Scientist: The target is a DUF86 domain-containing protein from a Methanosarcinales archaeon: MENDYFRKSVEFLERGKKEYEDGIKERDTIKIREGCEKIFHSFVELSNGILREHGIQLPTNHKERSKVLDTFGLDTTYDWIKERLHDTCYYGEVIDTKWLKKAIDTVEEEINRWRSR

The starting design is an antibody Fv: VH: DVQLQESGPSLVKPSQTLSLTCSVTGDSIFFNSWSWIRKFPGNRLEYMGYVGFEDNTNYNPSLKSRISITRDTSKNQYYLDLNSVTTEDTATYYCANLALDYWGQGTLVTVSA VL: DIVLTQSPATLSVTPGNSVSLSCRASQSVSMDLHWYQQKSHESPRLLIKYISQRESGIPSRFRGRGRGTRFRLSINSVETEDFGMYFCQQDRNGSYTFGGGTKLEIK

A model of the two together, with the target as the first chain:
Amino acid sequence: MENDYFRKSVEFLERGKKEYEDGIKERDTIKIREGCEKIFHSFVELSNGILREHGIQLPTNHKERSKVLDTFGLDTTYDWIKERLHDTCYYGEVIDTKWLKKAIDTVEEEINRWRSR
Amino acid sequence: DVQLQESGPSLVKPSQTLSLTCSVTGDSIFFNSWSWIRKFPGNRLEYMGYVGFEDNTNYNPSLKSRISITRDTSKNQYYLDLNSVTTEDTATYYCANLALDYWGQGTLVTVSA
Amino acid sequence: DIVLTQSPATLSVTPGNSVSLSCRASQSVSMDLHWYQQKSHESPRLLIKYISQRESGIPSRFRGRGRGTRFRLSINSVETEDFGMYFCQQDRNGSYTFGGGTKLEIK
Repeated sequence: MENDYFRKSVEFLERGKKEYEDGIKERDTIKIREGCEKIFHSFVELSNGILREHGIQLPTNHKERSKVLDTFGLDTTYDWIKERLHDTCYYGEVIDTKWLKKAIDTVEEEINRWRSR
Repeated sequence: DVQLQESGPSLVKPSQTLSLTCSVTGDSIFFNSWSWIRKFPGNRLEYMGYVGFEDNTNYNPSLKSRISITRDTSKNQYYLDLNSVTTEDTATYYCANLALDYWGQGTLVTVSA
Repeated sequence: DIVLTQSPATLSVTPGNSVSLSCRASQSVSMDLHWYQQKSHESPRLLIKYISQRESGIPSRFRGRGRGTRFRLSINSVETEDFGMYFCQQDRNGSYTFGGGTKLEIK
């Protein structure tokens, strides 16, 4: 049975994807940006689940999180996802649906990979 | 599914402005970012810049004093204007999306007197 | 600016043999390294995205590998349709550059 962080990661992903998709359909940039941020947080929760499973103290900032995720080969992926969903979409308001879909798919693929262990 | 098509003059005189249009079909350009790339004789590719949501632009620094990329969402088109061209601007010009996985067929623009 | 250096500039090969093309970045590009093929009179065609992910319809003989600043494109058992130009490209942090290209030609 997966820990609470893995369950939360799926919940954030599902809500974030729906909000993102609704925002595209409605041409509502606030919904799109909020969707991006929730999807980013789904990966943060995934990483919390991995770290907790291995007895590692949860990081309190992005730099520390990237550093500890190196142990799992996820530091580059985390940095890339953060740049696209958090830094660029949510804060930077740069919206490109093809470009964002790749980031969303990557988050979903990683969640599915770790859940199917 | 998404198709891009360049159009514009094939011959431009030095010191003039090179102006090209990219027509996009199969998707709206409203939220996406759209690129111009050129290939010089000798097969060197140069990314020129993009225009995106709310007309935000990102230009290659080597071109920023001469380049303008704009869009018209009602026509689903975006445009390249390159000012003060020289013979060194002779190239095949491509439009493409930001991810560079959809490309137009390219249009050769020759700059000569 | 992130400079991408491709080598060799030209690679001559007999069909059926395998080749490996190199791309080196002047600084890390994270996952943002992609490979394109361009044949004469055609637009560039995306082959490999994000280091190693084949685009839909790309034959399995094309494989991408790499990490950080060092990347390779392998073509196993080169076919006559594979001859042309190959470019690496990066789009890290809004910086978009291409490598100088490798020409793959028949020996």

How does it sit?

Colleague: Every structure and binding effect we discuss is computed, not measured. Numbering runs sequentially along each chain, and binder residues carry VH or VL.

VH F30, F31 and F53 cover a target patch formed by R27, T29, I32 and I95. VH N32 and S33 hydrogen-bond to the target's D96–T97 stretch, and VH D101 pairs with its K98. VL M31 and Y50 lie against target W80, while VL D32 and D91 form salt bridges with target R84, and VL R92 with target E83.

Scientist: VL G94, in CDR-L3, has no steady contact. With VL G94M, is binding tightened or loosened?

Colleague: Tightened, by the look of the prediction. Methionine rests against target T88 and W99, probably filling space that glycine leaves empty. This becomes the template, the best design so far, on which further swaps are made.

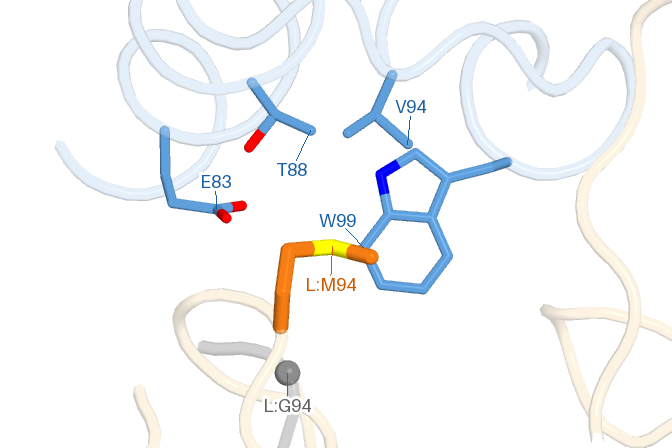
VL G94M, with the old residue gray, the new one orange, and target E83, T88, V94 and W99 blue. Only one of the repeated predictions is pictured each time, with dashes for its possible hydrogen bonds; some don't hold up in repeat predictions, and the text doesn't count them.

Scientist: VH N32 touches target D96 and hydrogen-bonds to T97; VL Y50 contacts target W80, R84 and K102. Would VH N32R/VL Y50Q be an upgrade?

Colleague: No, a large predicted downgrade. No reliable pose emerges, so there are no new contacts to read, and neither swap can be blamed alone.

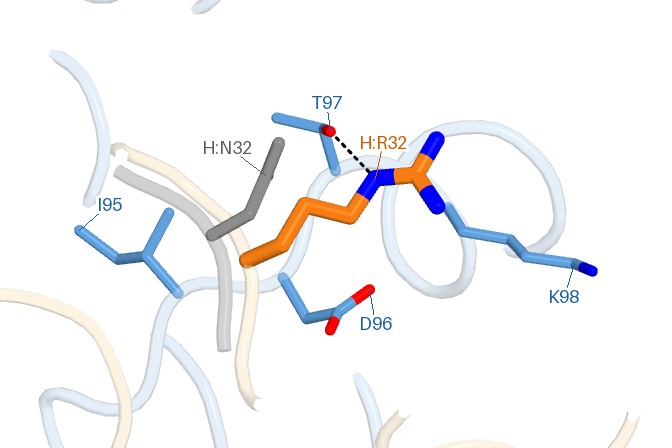
VH N32R beside target I95, D96, T97 and K98.

Scientist: VH N56 only grazes target G92 and E93, while VL Y50 lies against target W80, R84 and K102. Is VH N56L/VL Y50H enhancing, neutral or detrimental?

Colleague: Detrimental, as modelled. The leucine stays just as peripheral. The histidine keeps only target W80, and VL Q53 loses its hydrogen bond to target K102. I suspect the smaller ring, though the swaps aren't separated.

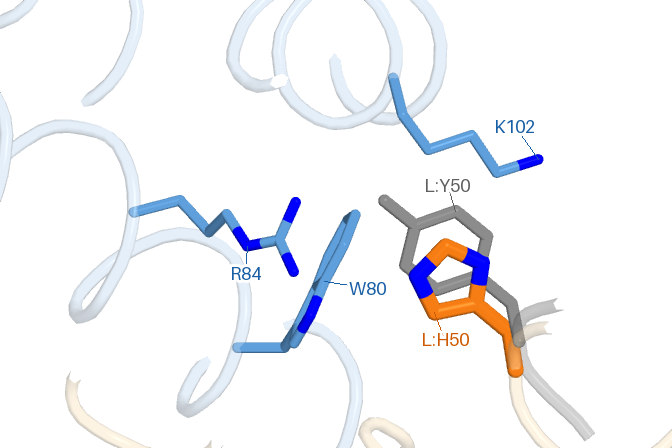
VL Y50H with target W80, R84 and K102.

Scientist: VH F31, in CDR-H1, sits among target I24, R27, I32 and I95. Before I order VH F31L, does it hurt binding?

Colleague: No, it's predicted to help, and it joins the template. Leucine keeps target R27 and I32, and VH S33 gains a hydrogen bond to the backbone of target I95. A smaller hydrophobic side chain may let the loop settle closer.

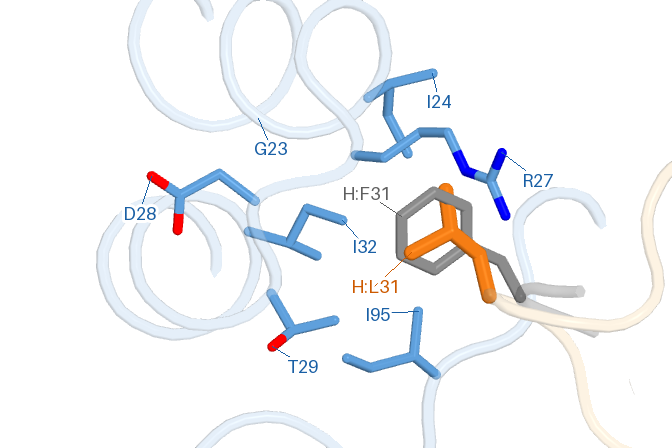
VH F31L among target I24, R27, I32 and I95.

Scientist: VH E54 lies near the like-charged target E93, and VL S30 brushes target T76 and W80. Could you check whether VH E54N/VL S30T makes a stronger partner?

Colleague: Yes, a stronger one in the prediction, so both swaps carry forward. Asparagine only skims target E93, and threonine sits against target T76. Relief of repulsion, packing by the added methyl group, or both could be responsible.

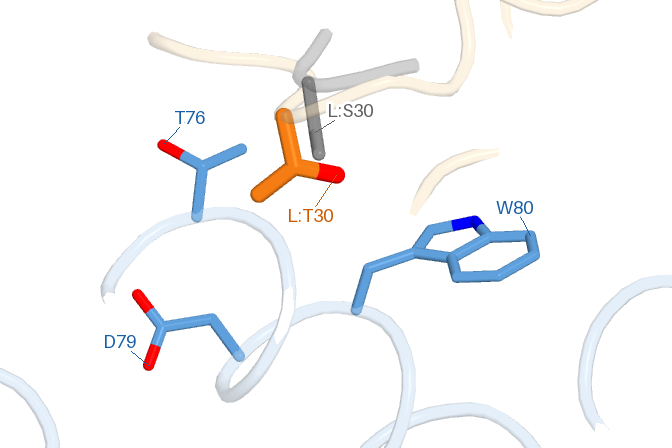
VL S30T near target T76, D79 and W80.

Scientist: VL R92, in CDR-L3, leans on target E83 and forms a salt bridge with it. After VL R92K, is binding more or less avid?

Colleague: Apparently neither; computed binding looks unchanged. Lysine keeps the bridge, and VH F53 picks up target E93. Positive charge seems to be what counts here. The template keeps arginine.

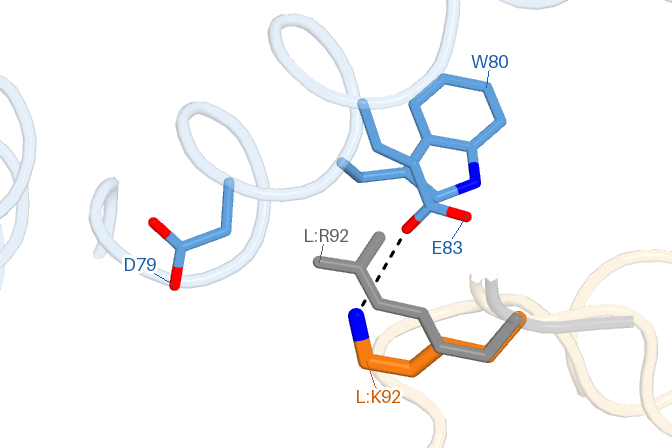
VL R92K with target D79, W80 and E83.

Scientist: VL Q53, in CDR-L2, hydrogen-bonds to target K102. Does VL Q53W tighten or loosen binding?

Colleague: It loosens it, going by the model. Tryptophan lies against that lysine but gives up the hydrogen bond, and the extra surface apparently doesn't make up for a polar partner.

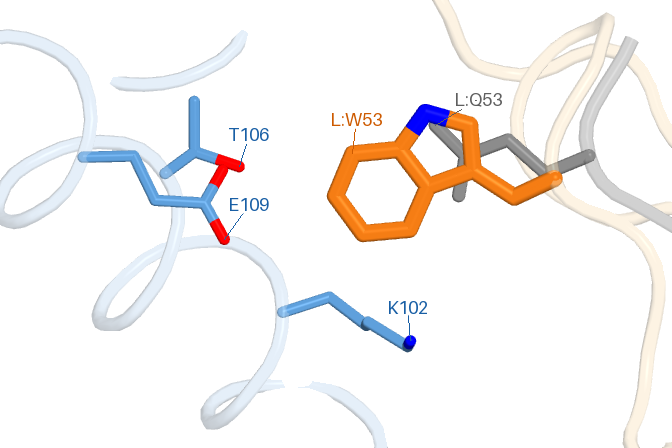
VL Q53W near target K102, T106 and E109.

Scientist: VH N54, in CDR-H2, hardly reaches target E93. Suppose someone swaps in VH N54F. Is that an upgrade?

Colleague: No, a predicted downgrade, even though the ring meets target T29 and E93. The contacts don't explain it, although covering a carboxylate with a nonpolar ring may cost it favorable hydration.

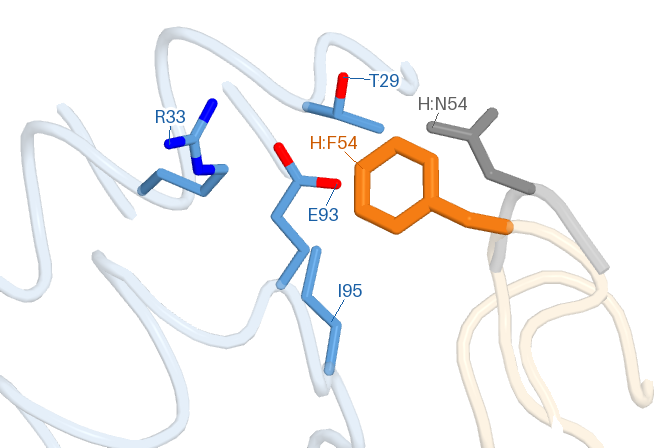
VH N54F with target T29, R33, E93 and I95.

Scientist: Back to VL Q53 and its hydrogen bond to target K102. How would you classify the effect of VL Q53E on affinity?

Colleague: Enhancing, by prediction, and the template takes it. Glutamate forms a salt bridge with target K102, likely helping by adding a complementary charge at nearly the same size. Elsewhere, VL D91 and M94 gain contacts with target R84, while VH N32 and S33 lose theirs with target D96.

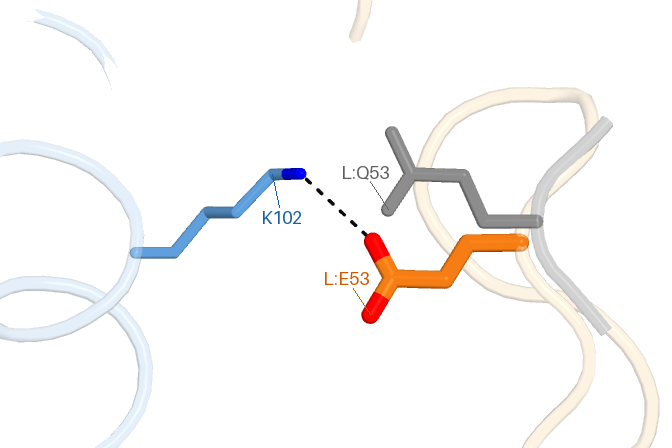
VL Q53E beside target K102.

Scientist: VH F30, in CDR-H1, rests on target R27. Before VH F30Y goes on the order sheet, does it hurt?

Colleague: No, it's essentially neutral in the model. Tyrosine rests on the same arginine, so the hydroxyl seems to add little. Phenylalanine stays.

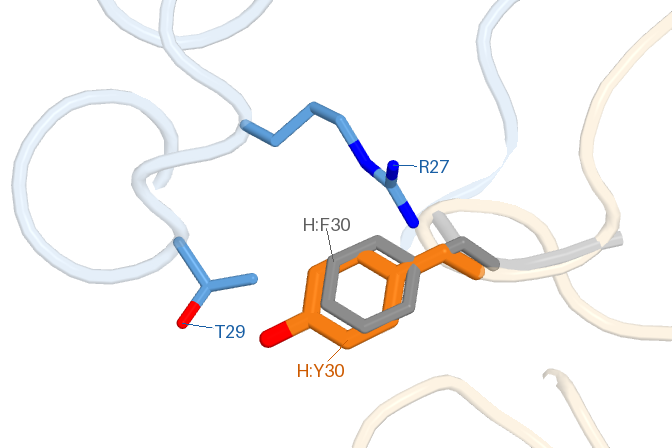
VH F30Y with target R27 and T29.

Scientist: VH S33 hydrogen-bonds to the backbone of target I95. VL D32 bonds to target W80 and R84 but sits near the acidic E83. Does VH S33V/VL D32S give a stronger partner than the template?

Colleague: No, a computed equivalent, so the template stands. Valine trades target I95 for packing and a backbone hydrogen bond at D96. The new serine keeps the bond to target W80, shedding both the salt bridge and the repulsion. Gains and losses may cancel.

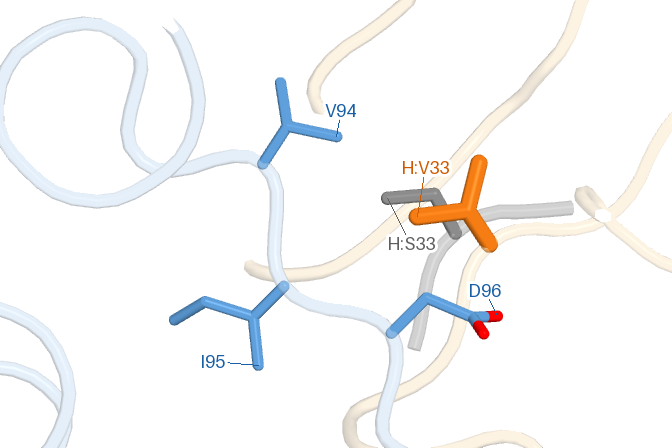
VH S33V alongside target V94, I95 and D96.

Scientist: VH N32 hydrogen-bonds to both the backbone and side chain of target T97. After VH N32R alone, does the Fv bind more or less avidly?

Colleague: Less avidly, the prediction suggests. Arginine touches target D96 and K98 and forms a salt bridge with D96, but the T97 bonds vanish. The short amide's fit is probably worth more than the new charge pair.

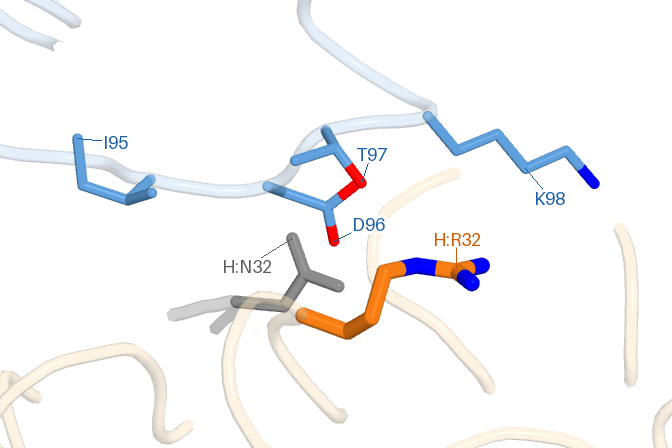
VH N32R against the target stretch from I95 to K98.

Scientist: VL Y50, in CDR-L2, now lies against target W80 and K102. With VL Y50G, is binding tightened or loosened?

Colleague: Greatly loosened, as modelled. Glycine makes no lasting contact, and VL D91 and M94 lose contacts with target R84. The ring likely supports the surrounding interface as well as supplying its own packing.

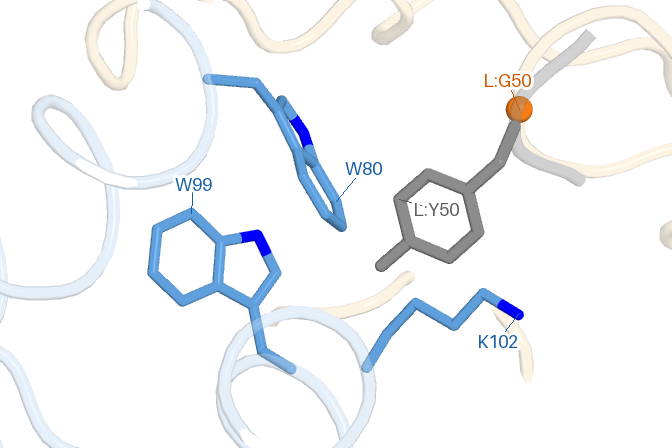
VL Y50G with target W80, W99 and K102.

Scientist: Take that same tyrosine together with VL D91, which holds target R84 by a salt bridge and a backbone hydrogen bond. Would VL Y50S/VL D91E be an upgrade?

Colleague: No, a computed downgrade. Glutamate keeps the bridge and hydrogen-bonds to target W99, but loses the backbone bond. Serine scarcely reaches target K102. The missing ring is a plausible cause, given the glycine result, while the glutamate's own effect is unresolved.

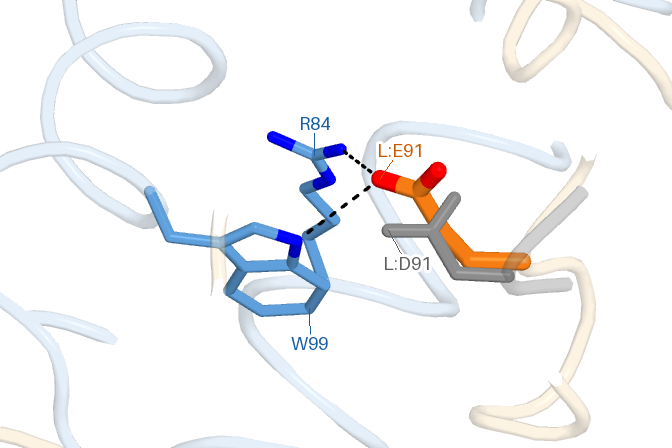
VL D91E with target R84 and W99.

Scientist: VL N93, in CDR-L3, only brushes target E83 and R84. Classify VL N93D: enhancing, neutral or detrimental?

Colleague: Detrimental to predicted affinity. Aspartate puts negative charge beside target E83, and VL D91 and M94 lose contacts with target R84. Repulsion probably unsettles the loop.

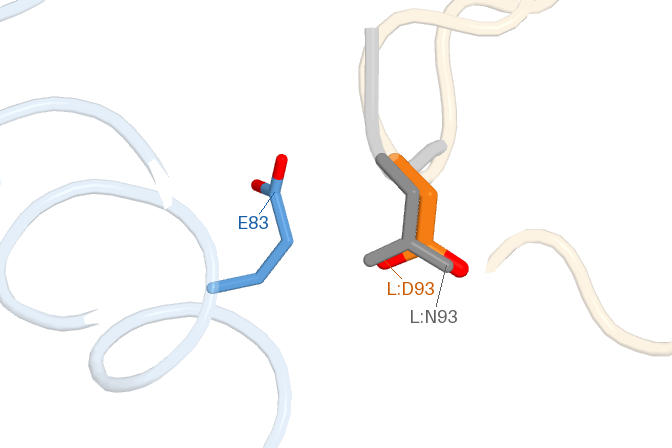
VL N93D beside target E83.

Scientist: VH S33 still bonds to the backbone of target I95, and VH L98, in CDR-H3, presses on target D96 and W99. Before I order VH S33V/VH L98G, does binding suffer?

Colleague: No, it's expected to improve, and both swaps enter the template. Valine makes a backbone hydrogen bond to target D96, which glycine hardly touches. VH N32 regains target D96, VH A99 meets target K98, and VL T30 meets target W80, though some packing elsewhere is lost. Removing bulk may let the loops reseat, but neither swap is tested alone.

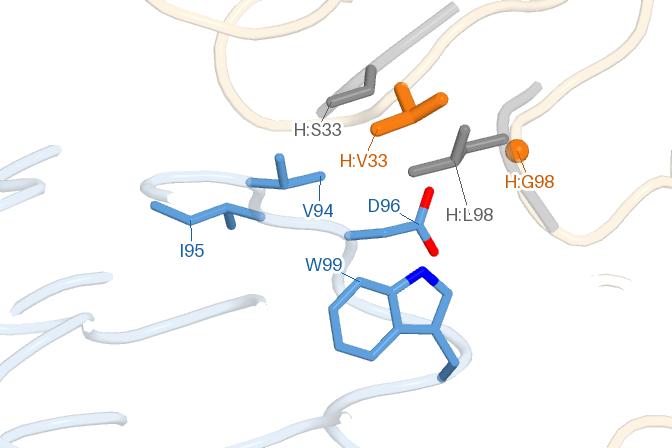
VH S33V/VH L98G with target V94, I95, D96 and W99.

Scientist: Which design comes out best overall?

Colleague: That one, predicted to bind far better than the start. It carries VH F31L/S33V/E54N/L98G and VL S30T/Q53E/G94M: VH: DVQLQESGPSLVKPSQTLSLTCSVTGDSIFLNVWSWIRKFPGNRLEYMGYVGFNDNTNYNPSLKSRISITRDTSKNQYYLDLNSVTTEDTATYYCANGALDYWGQGTLVTVSA VL: DIVLTQSPATLSVTPGNSVSLSCRASQSVTMDLHWYQQKSHESPRLLIKYISERESGIPSRFRGRGRGTRFRLSINSVETEDFGMYFCQQDRNMSYTFGGGTKLEIK

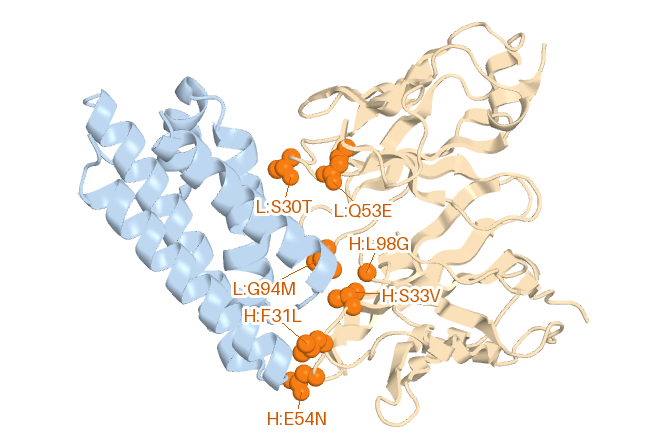
The whole final complex, with the target pale blue, the binder pale orange, and side chains that differ from the start as orange spheres.

Scientist: So what does this target want from a binder?

Colleague: The predictions favor tyrosine at VL 50, against target W80 and K102; every design replacing it fares worse. Around it they favor matched charges: glutamate at VL 53 for target K102, and arginine or lysine at VL 92 for target E83. The best design also keeps VL D91 paired with target R84, and VH D101 with target K98. Methionine at VL 94 supplies packing against target W99.

On the VH side, they favor asparagine at 32 for target T97 and leucine over phenylalanine at 31 near target I32, while either phenylalanine or tyrosine serves at VH 30 against target R27. VH V33 with VH G98, and VH N54 with VL T30, are supported only as pairs.

They argue against an acid at VL 93, arginine at VH 32, and bulky aromatics at VH 54 or VL 53, where new contacts come with weaker predicted binding.